Scientist: The target is an XRE family transcriptional regulator from Eubacteriales, possibly a single domain of it: MSRLNYKEYQKLIGDRIKQYRVNAGISQKDLENESGVSVRSISRLEQGASVQLESLIKILTALNLDANLDLLIPDQTKRPSFYLEDSRKPKQRVRKKERSNDNFKWGDEK

The starting design is a 79-residue minibinder: SDEELRAARLDIIRERIAMAVVLLYTALAGDQPDASEETIARETEPFGETAVRYQAEEHGLTDAEVAELLADVRYVLFN

Folding the sequences together gives this model.
Amino acid sequence: MSRLNYKEYQKLIGDRIKQYRVNAGISQKDLENESGVSVRSISRLEQGASVQLESLIKILTALNLDANLDLLIPDQTKRPSFYLEDSRKPKQRVRKKERSNDNFKWGDEK
Amino acid sequence: SDEELRAARLDIIRERIAMAVVLLYTALAGDQPDASEETIARETEPFGETAVRYQAEEHGLTDAEVAELLADVRYVLFN
Repeated sequence: MSRLNYKEYQKLIGDRIKQYRVNAGISQKDLENESGVSVRSISRLEQGASVQLESLIKILTALNLDANLDLLIPDQTKRPSFYLEDSRKPKQRVRKKERSNDNFKWGDEK
Repeated sequence: SDEELRAARLDIIRERIAMAVVLLYTALAGDQPDASEETIARETEPFGETAVRYQAEEHGLTDAEVAELLADVRYVLFN
């Protein structure tokens, strides 16, 4: 498989998402119930059509495939060149502050 | 051989980047139904370049391998 364009990759992605769903033993209706995304949108995504970002994230999260999102939006503050190139202050990554620990200073208060 | 192992690793990275880039394209297109395919591809391309550079640092890719991955991102989005 040498070179695919974005339309061919959309079909491939749709097929793979369907395979993950089927391998998990769940129907599109089951995925609708877990993700909150309509069967129509799930079917469109599985067929390689575009869907809104919120829908895509909900579907991937329900299938436990959301870890791949880090590749799309990596934390640039982990790159030394970010600081050298810009001189600007590094950004804070609040949403990833899950912190493994809930130990001392968690603002979540859990 | 080492050459075969590096080529196989590069292929895995290439597919991973292409899948991520097209996932982003799919979402951007879904949020902008009136935008042209070229507009969405141009919006997506910088994220693909960032992904290539991030993988290059993580895996120690050579300049030639980076250039190949950047060319692949452009091929995926514009062909």

How does it sit?

Colleague: All structures and outcomes here are computed, not measured. The binder's first helix lays Met19, Val22 and Leu23 across a largely nonpolar target surface that includes Tyr9, Ile13 and Leu56. Its second helix reaches the target's Tyr6 and Lys7 at one end and Arg79 at the other, while its third meets the target's N-terminal stretch.

Scientist: The first step is A29K. The binder's Ala29, in helix 1, grazes target Ser50. Does this push predicted affinity up or down?

Colleague: Up, in the prediction. Lysine rests more fully against Ser50, probably because its longer chain reaches that loop better. A29K enters the working design, the baseline for the next mutation.

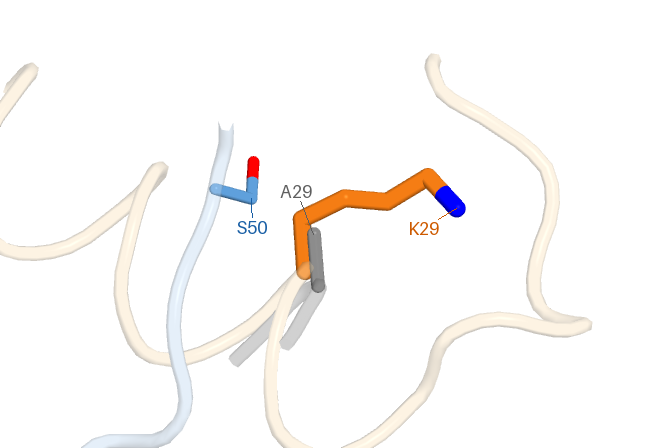
A29K beside target Ser50, with the old side chain gray, the new one orange and target residues blue. These views use one predicted model apiece and draw its polar contacts as dashes; the description keeps to bonds found in a majority of the models.

Scientist: Asp11, in the same helix, has no lasting target contact. With D11E, would predicted binding get stronger?

Colleague: No, it is expected to stay about the same. Glutamate preserves the charge and finds no steady partner either, so Asp11 stays.

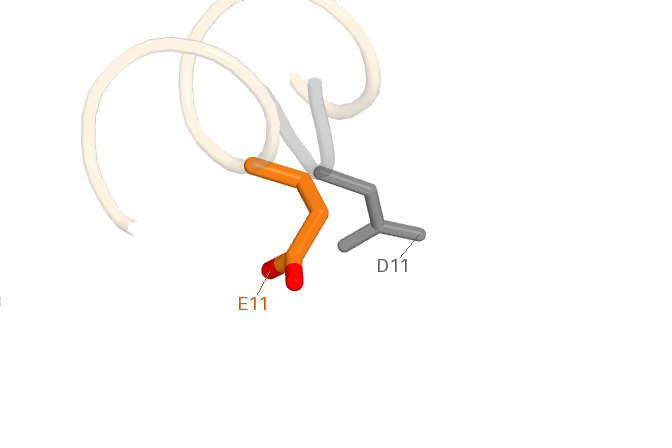
D11E, with no target residue near enough to draw.

Scientist: Neither Pro46 nor Phe47, in binder helix 2, steadily touches the target. Tell me what P46D+F47Y does to modelled affinity.

Colleague: It lowers it sharply, and the pair is dropped. Neither new residue makes a steady contact, while binder Tyr25 and Glu37 lose their packing against target Gln10 and Tyr6, respectively. Replacing proline might shift the helix, but this step cannot separate the mutations.

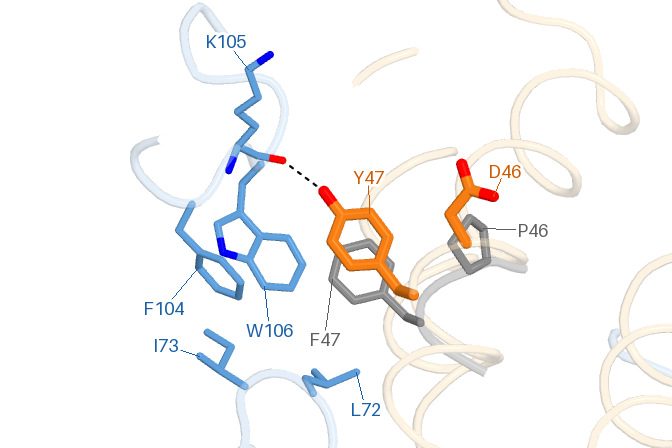
P46D+F47Y near target Leu72, Ile73, Phe104 and Trp106.

Scientist: Binder Glu37 packs and hydrogen-bonds with target Tyr6 and forms a salt bridge to Lys7. Binder Tyr75, in helix 3, leans on target Arg3. Is E37D+Y75R predicted to weaken or strengthen the association?

Colleague: To weaken it greatly, so neither is kept. The shorter Asp37 holds Tyr6 but loses the salt bridge. Arg75 hydrogen-bonds to the backbone of target Leu4, yet places positive charge beside Arg3. Either change could contribute.

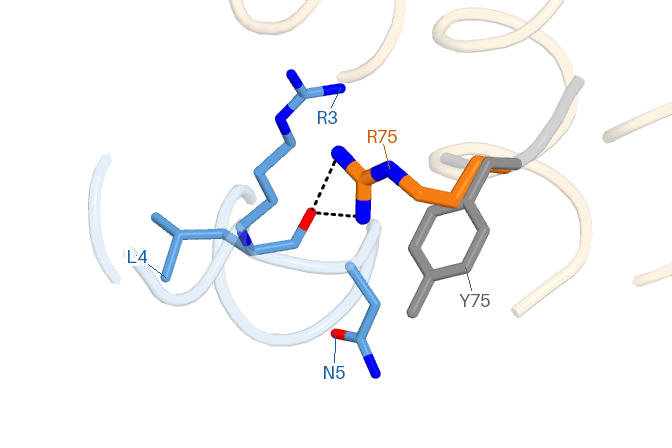
Y75R with target Arg3, Leu4 and Asn5, the old binder overlaid on the new pose.

Scientist: Back to binder Phe47, which lacks a steady partner. Relative to the working design, would F47L be expected to raise or lower binding?

Colleague: Neither; it would likely leave binding unchanged. Leucine also makes no lasting contact, suggesting the ring contributes little here. Phe47 remains.

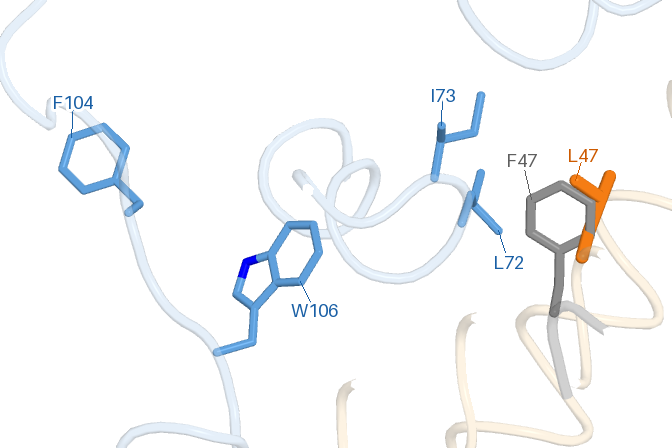
F47L near target Leu72, Ile73, Phe104 and Trp106.

Scientist: E37R replaces the binder glutamate that holds target Tyr6 and Lys7. What does it do to computed affinity?

Colleague: It lowers it steeply and is discarded. The binder can no longer be placed reliably, so new contacts are unknown. Putting a positive charge opposite Lys7 plausibly turns attraction into repulsion.

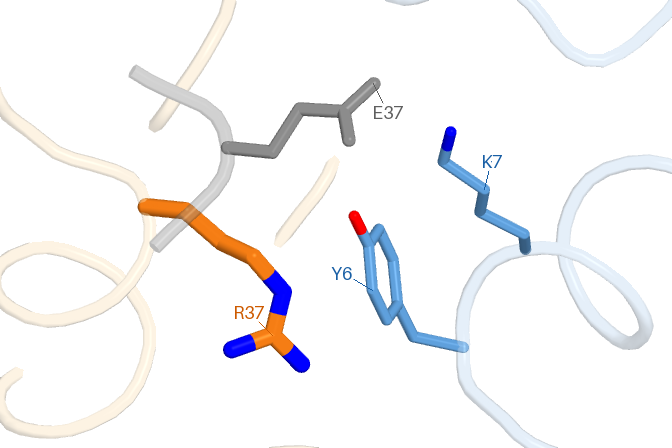
E37R with target Tyr6 and Lys7.

Scientist: I'd welcome your opinion on whether F47I, at that same unengaged phenylalanine, pushes predicted affinity up or down.

Colleague: Neither direction, it seems. Isoleucine does settle against target Leu72, but that nonpolar contact apparently adds too little to matter. The mutation is left out.

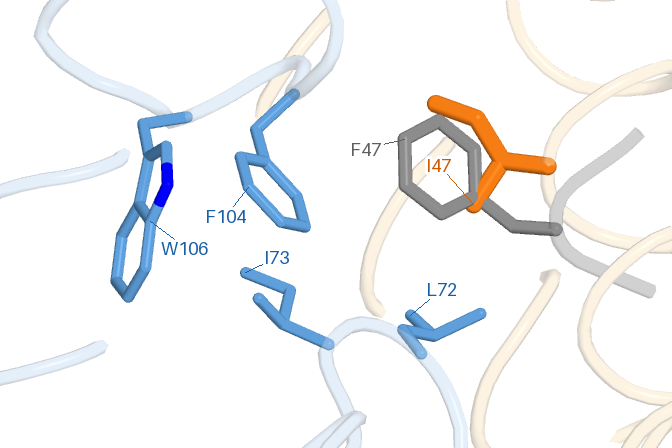
F47I near target Leu72, Ile73, Phe104 and Trp106.

Scientist: Thr50, also in binder helix 2, has no consistent target contact. If the binder carried T50M, would modelled binding get stronger?

Colleague: No, it would stay about level. Methionine only brushes target Leu72 and Gln76, probably burying little surface. Thr50 is retained.

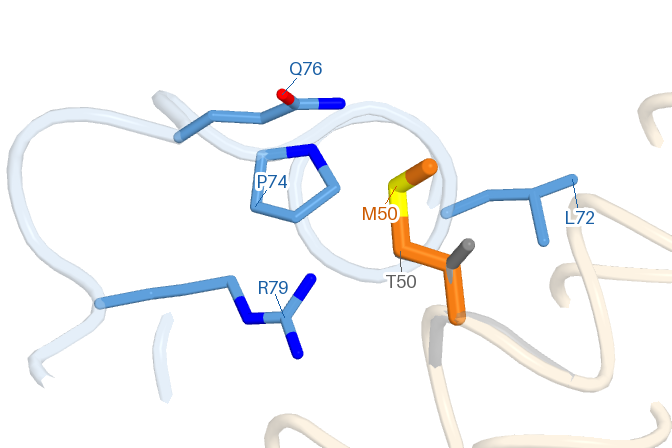
T50M with target Leu72, Pro74, Gln76 and Arg79, the old binder overlaid on the new pose.

Scientist: Gly30, in binder helix 1, skims the target loop of Ser50, Val51 and Gln52. Tell me what G30S does to predicted affinity.

Colleague: It lowers it drastically, so Gly30 stays. No dependable arrangement of the complex emerges. My inference is that the helix passes too close to this loop to accommodate even serine's small side chain.

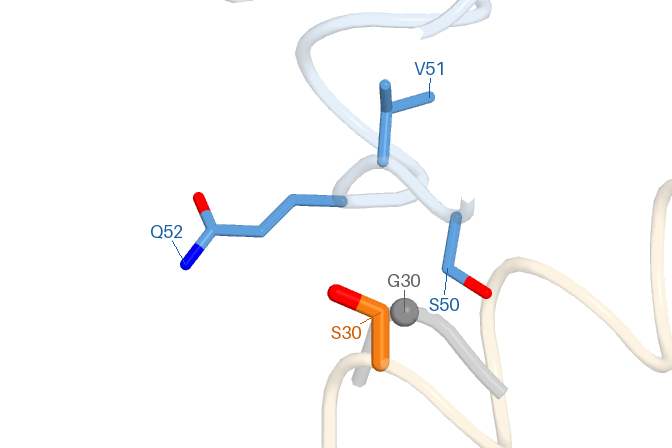
G30S with target Ser50, Val51 and Gln52.

Scientist: Gln55, in binder helix 2, meets target Leu71 in the starting design but has no steady contact in the working one. Does Q55V weaken or strengthen the computed association?

Colleague: It strengthens it, and Q55V joins A29K. Valine lightly touches Leu71. A nonpolar neighbor may suit that leucine better than an amide, though so faint a contact is only a partial explanation.

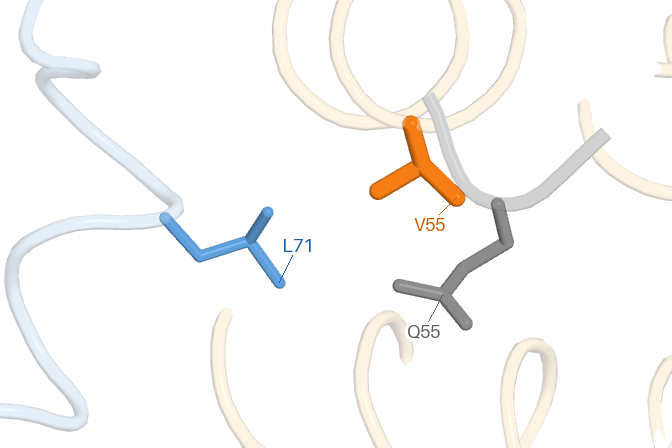
Q55V beside target Leu71.

Scientist: Binder Tyr75 now lies against target Arg3 and Leu4. Would Y75R alone be expected to raise or lower binding?

Colleague: Lower it, most likely, so tyrosine stays. Arginine hydrogen-bonds to the backbones of both residues, but repulsion from Arg3 probably outweighs that. Farther away, binder Glu15 trades its salt bridge with target Arg16 for contacts with target Tyr9.

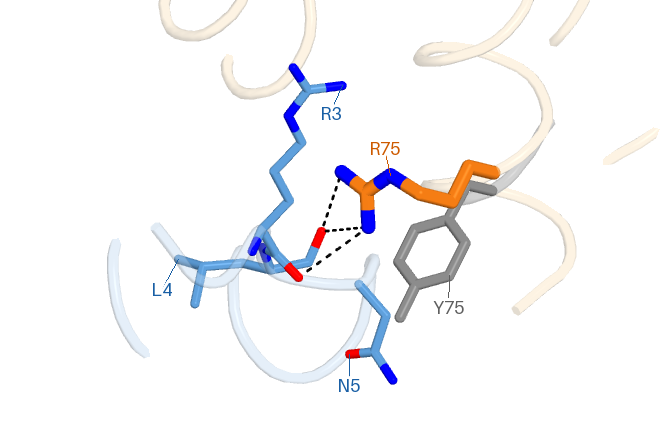
Y75R with target Arg3, Leu4 and Asn5.

Scientist: Ala18, in binder helix 1, rests on target Tyr9. What does A18N do to predicted affinity?

Colleague: Nothing meaningful, and it is not adopted. Asparagine keeps the packing and adds a hydrogen bond to Tyr9, which may only repay the cost of taking its amide out of water.

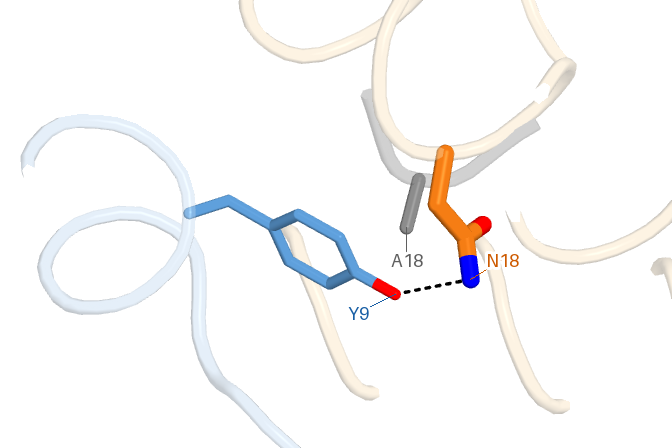
A18N beside target Tyr9.

Scientist: A18V+L23V changes that same alanine along with binder Leu23, which nestles against target Ile13 and Leu56. Does modelled affinity go up or down?

Colleague: Down, by a lot, and both are rejected. The placement becomes too uncertain to read contacts. Valine might leave a gap at position 23 or crowd Tyr9 from position 18, and its branching suits helices poorly, but neither mutation is isolated.

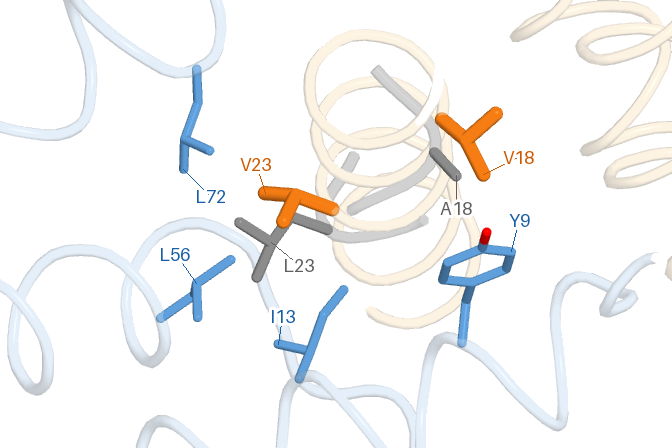
A18V+L23V with target Tyr9, Ile13, Leu56 and Leu72.

Scientist: In binder helix 2, Glu37 engages target Tyr6 and Lys7, while Glu58 has no regular partner. With E37D+E58T, would predicted binding get stronger?

Colleague: No, it would weaken, so both glutamates remain. Thr58 makes no steady contact, and Asp37 again keeps Tyr6 but loses Lys7. That suggests aspartate is too short, although E37D has appeared only alongside other mutations.

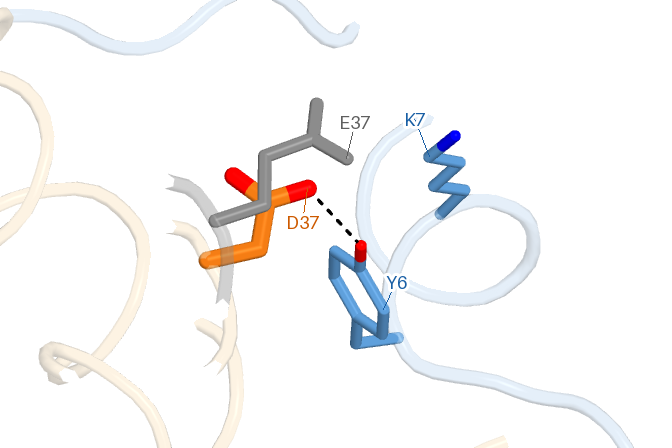
E37D with target Tyr6 and Lys7.

Scientist: Asn79, at the binder's tail, makes a backbone hydrogen bond with target Asn5. Tell me what N79E does to computed affinity.

Colleague: It lowers it, and Asn79 stays. Glutamate merely grazes Asn5, and the hydrogen bond disappears. The new side chain probably shifts how the tail's backbone lies.

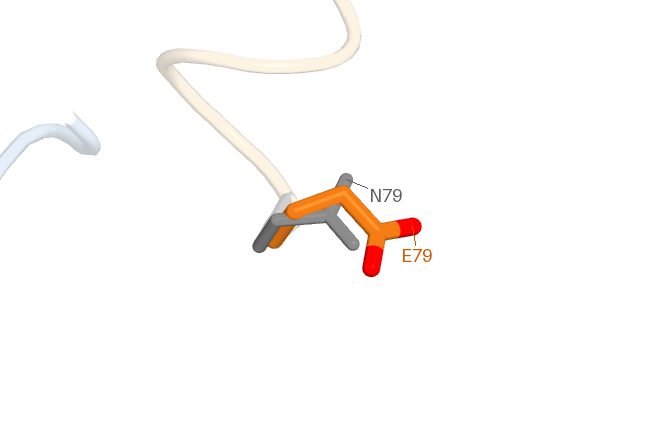
N79E, the old binder overlaid on the new pose, with no target residue near enough to draw.

Scientist: Ala27, in binder helix 1, sits against target Leu53, and binder Phe47 now just brushes target Leu72. Is A27G+F47Y predicted to weaken or strengthen the association?

Colleague: To strengthen it greatly, and both enter the working design. Gly27 forms a backbone-to-backbone hydrogen bond with Leu53, and Tyr47 packs against Leu72. Binder Leu23 and Val55 also gain packing with target Leu69 and Leu71, respectively. Removing a methyl group may let the helix settle closer, but the credit belongs to the pair. The opposite result for P46D+F47Y suggests that the accompanying mutation matters.

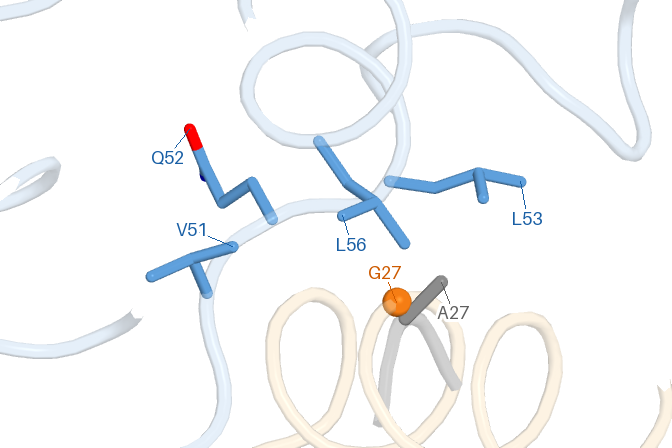
A27G with target Val51, Gln52, Leu53 and Leu56.

Scientist: Binder Ala18 touches target Tyr9. Val76, in binder helix 3, fits against target Tyr6 and Tyr9 and shares a backbone hydrogen bond with Tyr6. Would A18S+V76Y be expected to raise or lower binding?

Colleague: Lower it, most likely by a wide margin, so neither is carried forward. Ser18 adds a hydrogen bond to Tyr9. Tyr76 keeps the backbone bond and the Tyr9 contact, but leans on target Arg3 in place of Tyr6. Its ring may be too bulky for valine's niche, though serine could share the blame.

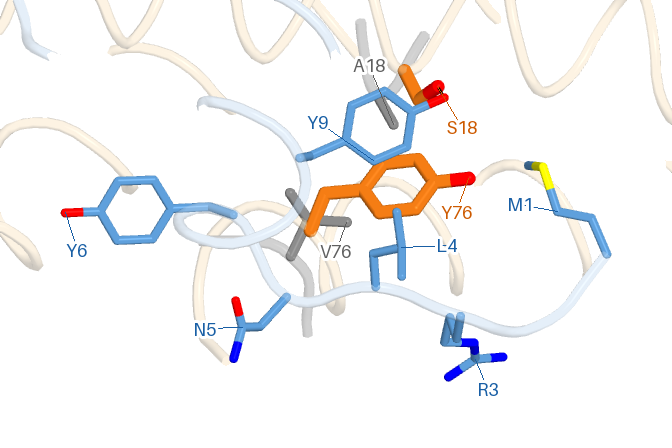
A18S+V76Y with target Arg3, Tyr6 and Tyr9.

Scientist: Ala20, in binder helix 1, contacts target Leu72. What does A20I do to predicted affinity?

Colleague: It holds steady, and Ala20 remains. Isoleucine reaches target Asn68 and Leu71 as well as Leu72, but binder Leu23 loses target Leu69 and binder Tyr47 loses Leu72. The gains and losses may cancel.

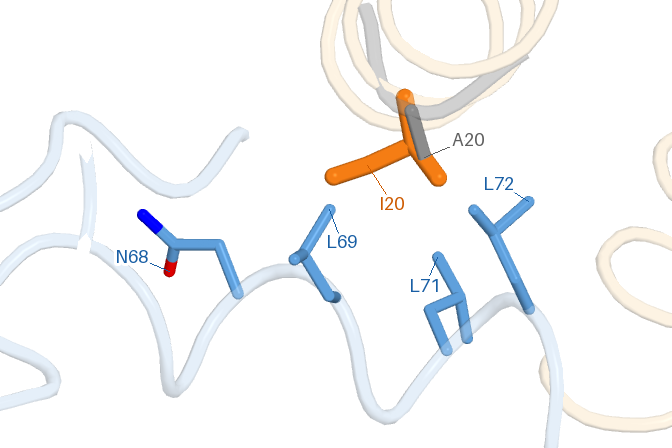
A20I with target Asn68, Leu69, Leu71 and Leu72.

Scientist: Which design comes out best overall?

Colleague: The one carrying A27G+A29K+F47Y+Q55V, predicted to bind far better than the start, with a confidently modelled interface: SDEELRAARLDIIRERIAMAVVLLYTGLKGDQPDASEETIARETEPYGETAVRYVAEEHGLTDAEVAELLADVRYVLFN

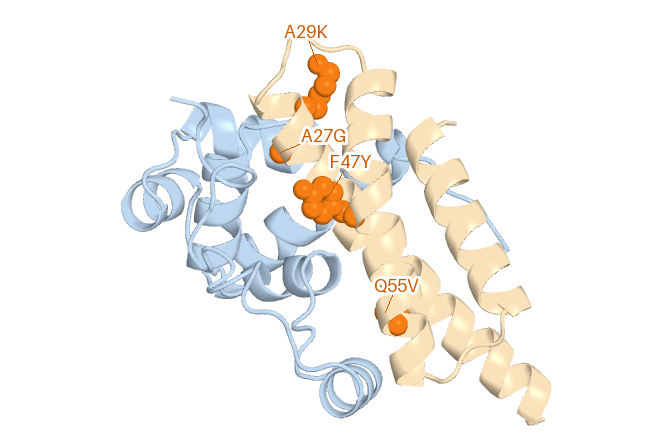
The final complex, with the target pale blue, the binder pale orange and side chains that differ from the start as orange spheres.

Scientist: What does this target want from a binder?

Colleague: The predictions favor a nonpolar center, with binder Met19, Val22 and Leu23 covering the surface around target Ile13. Against the target's Ser50 to Leu53 stretch, they favor glycine at binder position 30 and lysine's reach at 29. Glycine at 27 is favored together with tyrosine at 47, which meets target Leu72, and valine at 55 suits target Leu71.

Near the target's N-terminus, they favor keeping the binder's long, acidic Glu37, aromatic Tyr75, compact Val76 and the backbone bond of Asn79. Binder Glu15, Glu57 and Asp72 pair with target Arg16, Arg79 and Arg3, respectively, although no step tests those acids.

They argue against positive charge facing target Lys7 or Arg3, and against even a small side chain at binder position 30. Less certainly, since the evidence comes from paired mutations, they discourage shortening binder residues 23 or 37, replacing Pro46 and enlarging Val76. Extra contacts alone, as with A18N, A20I and F47I, need not improve predicted binding.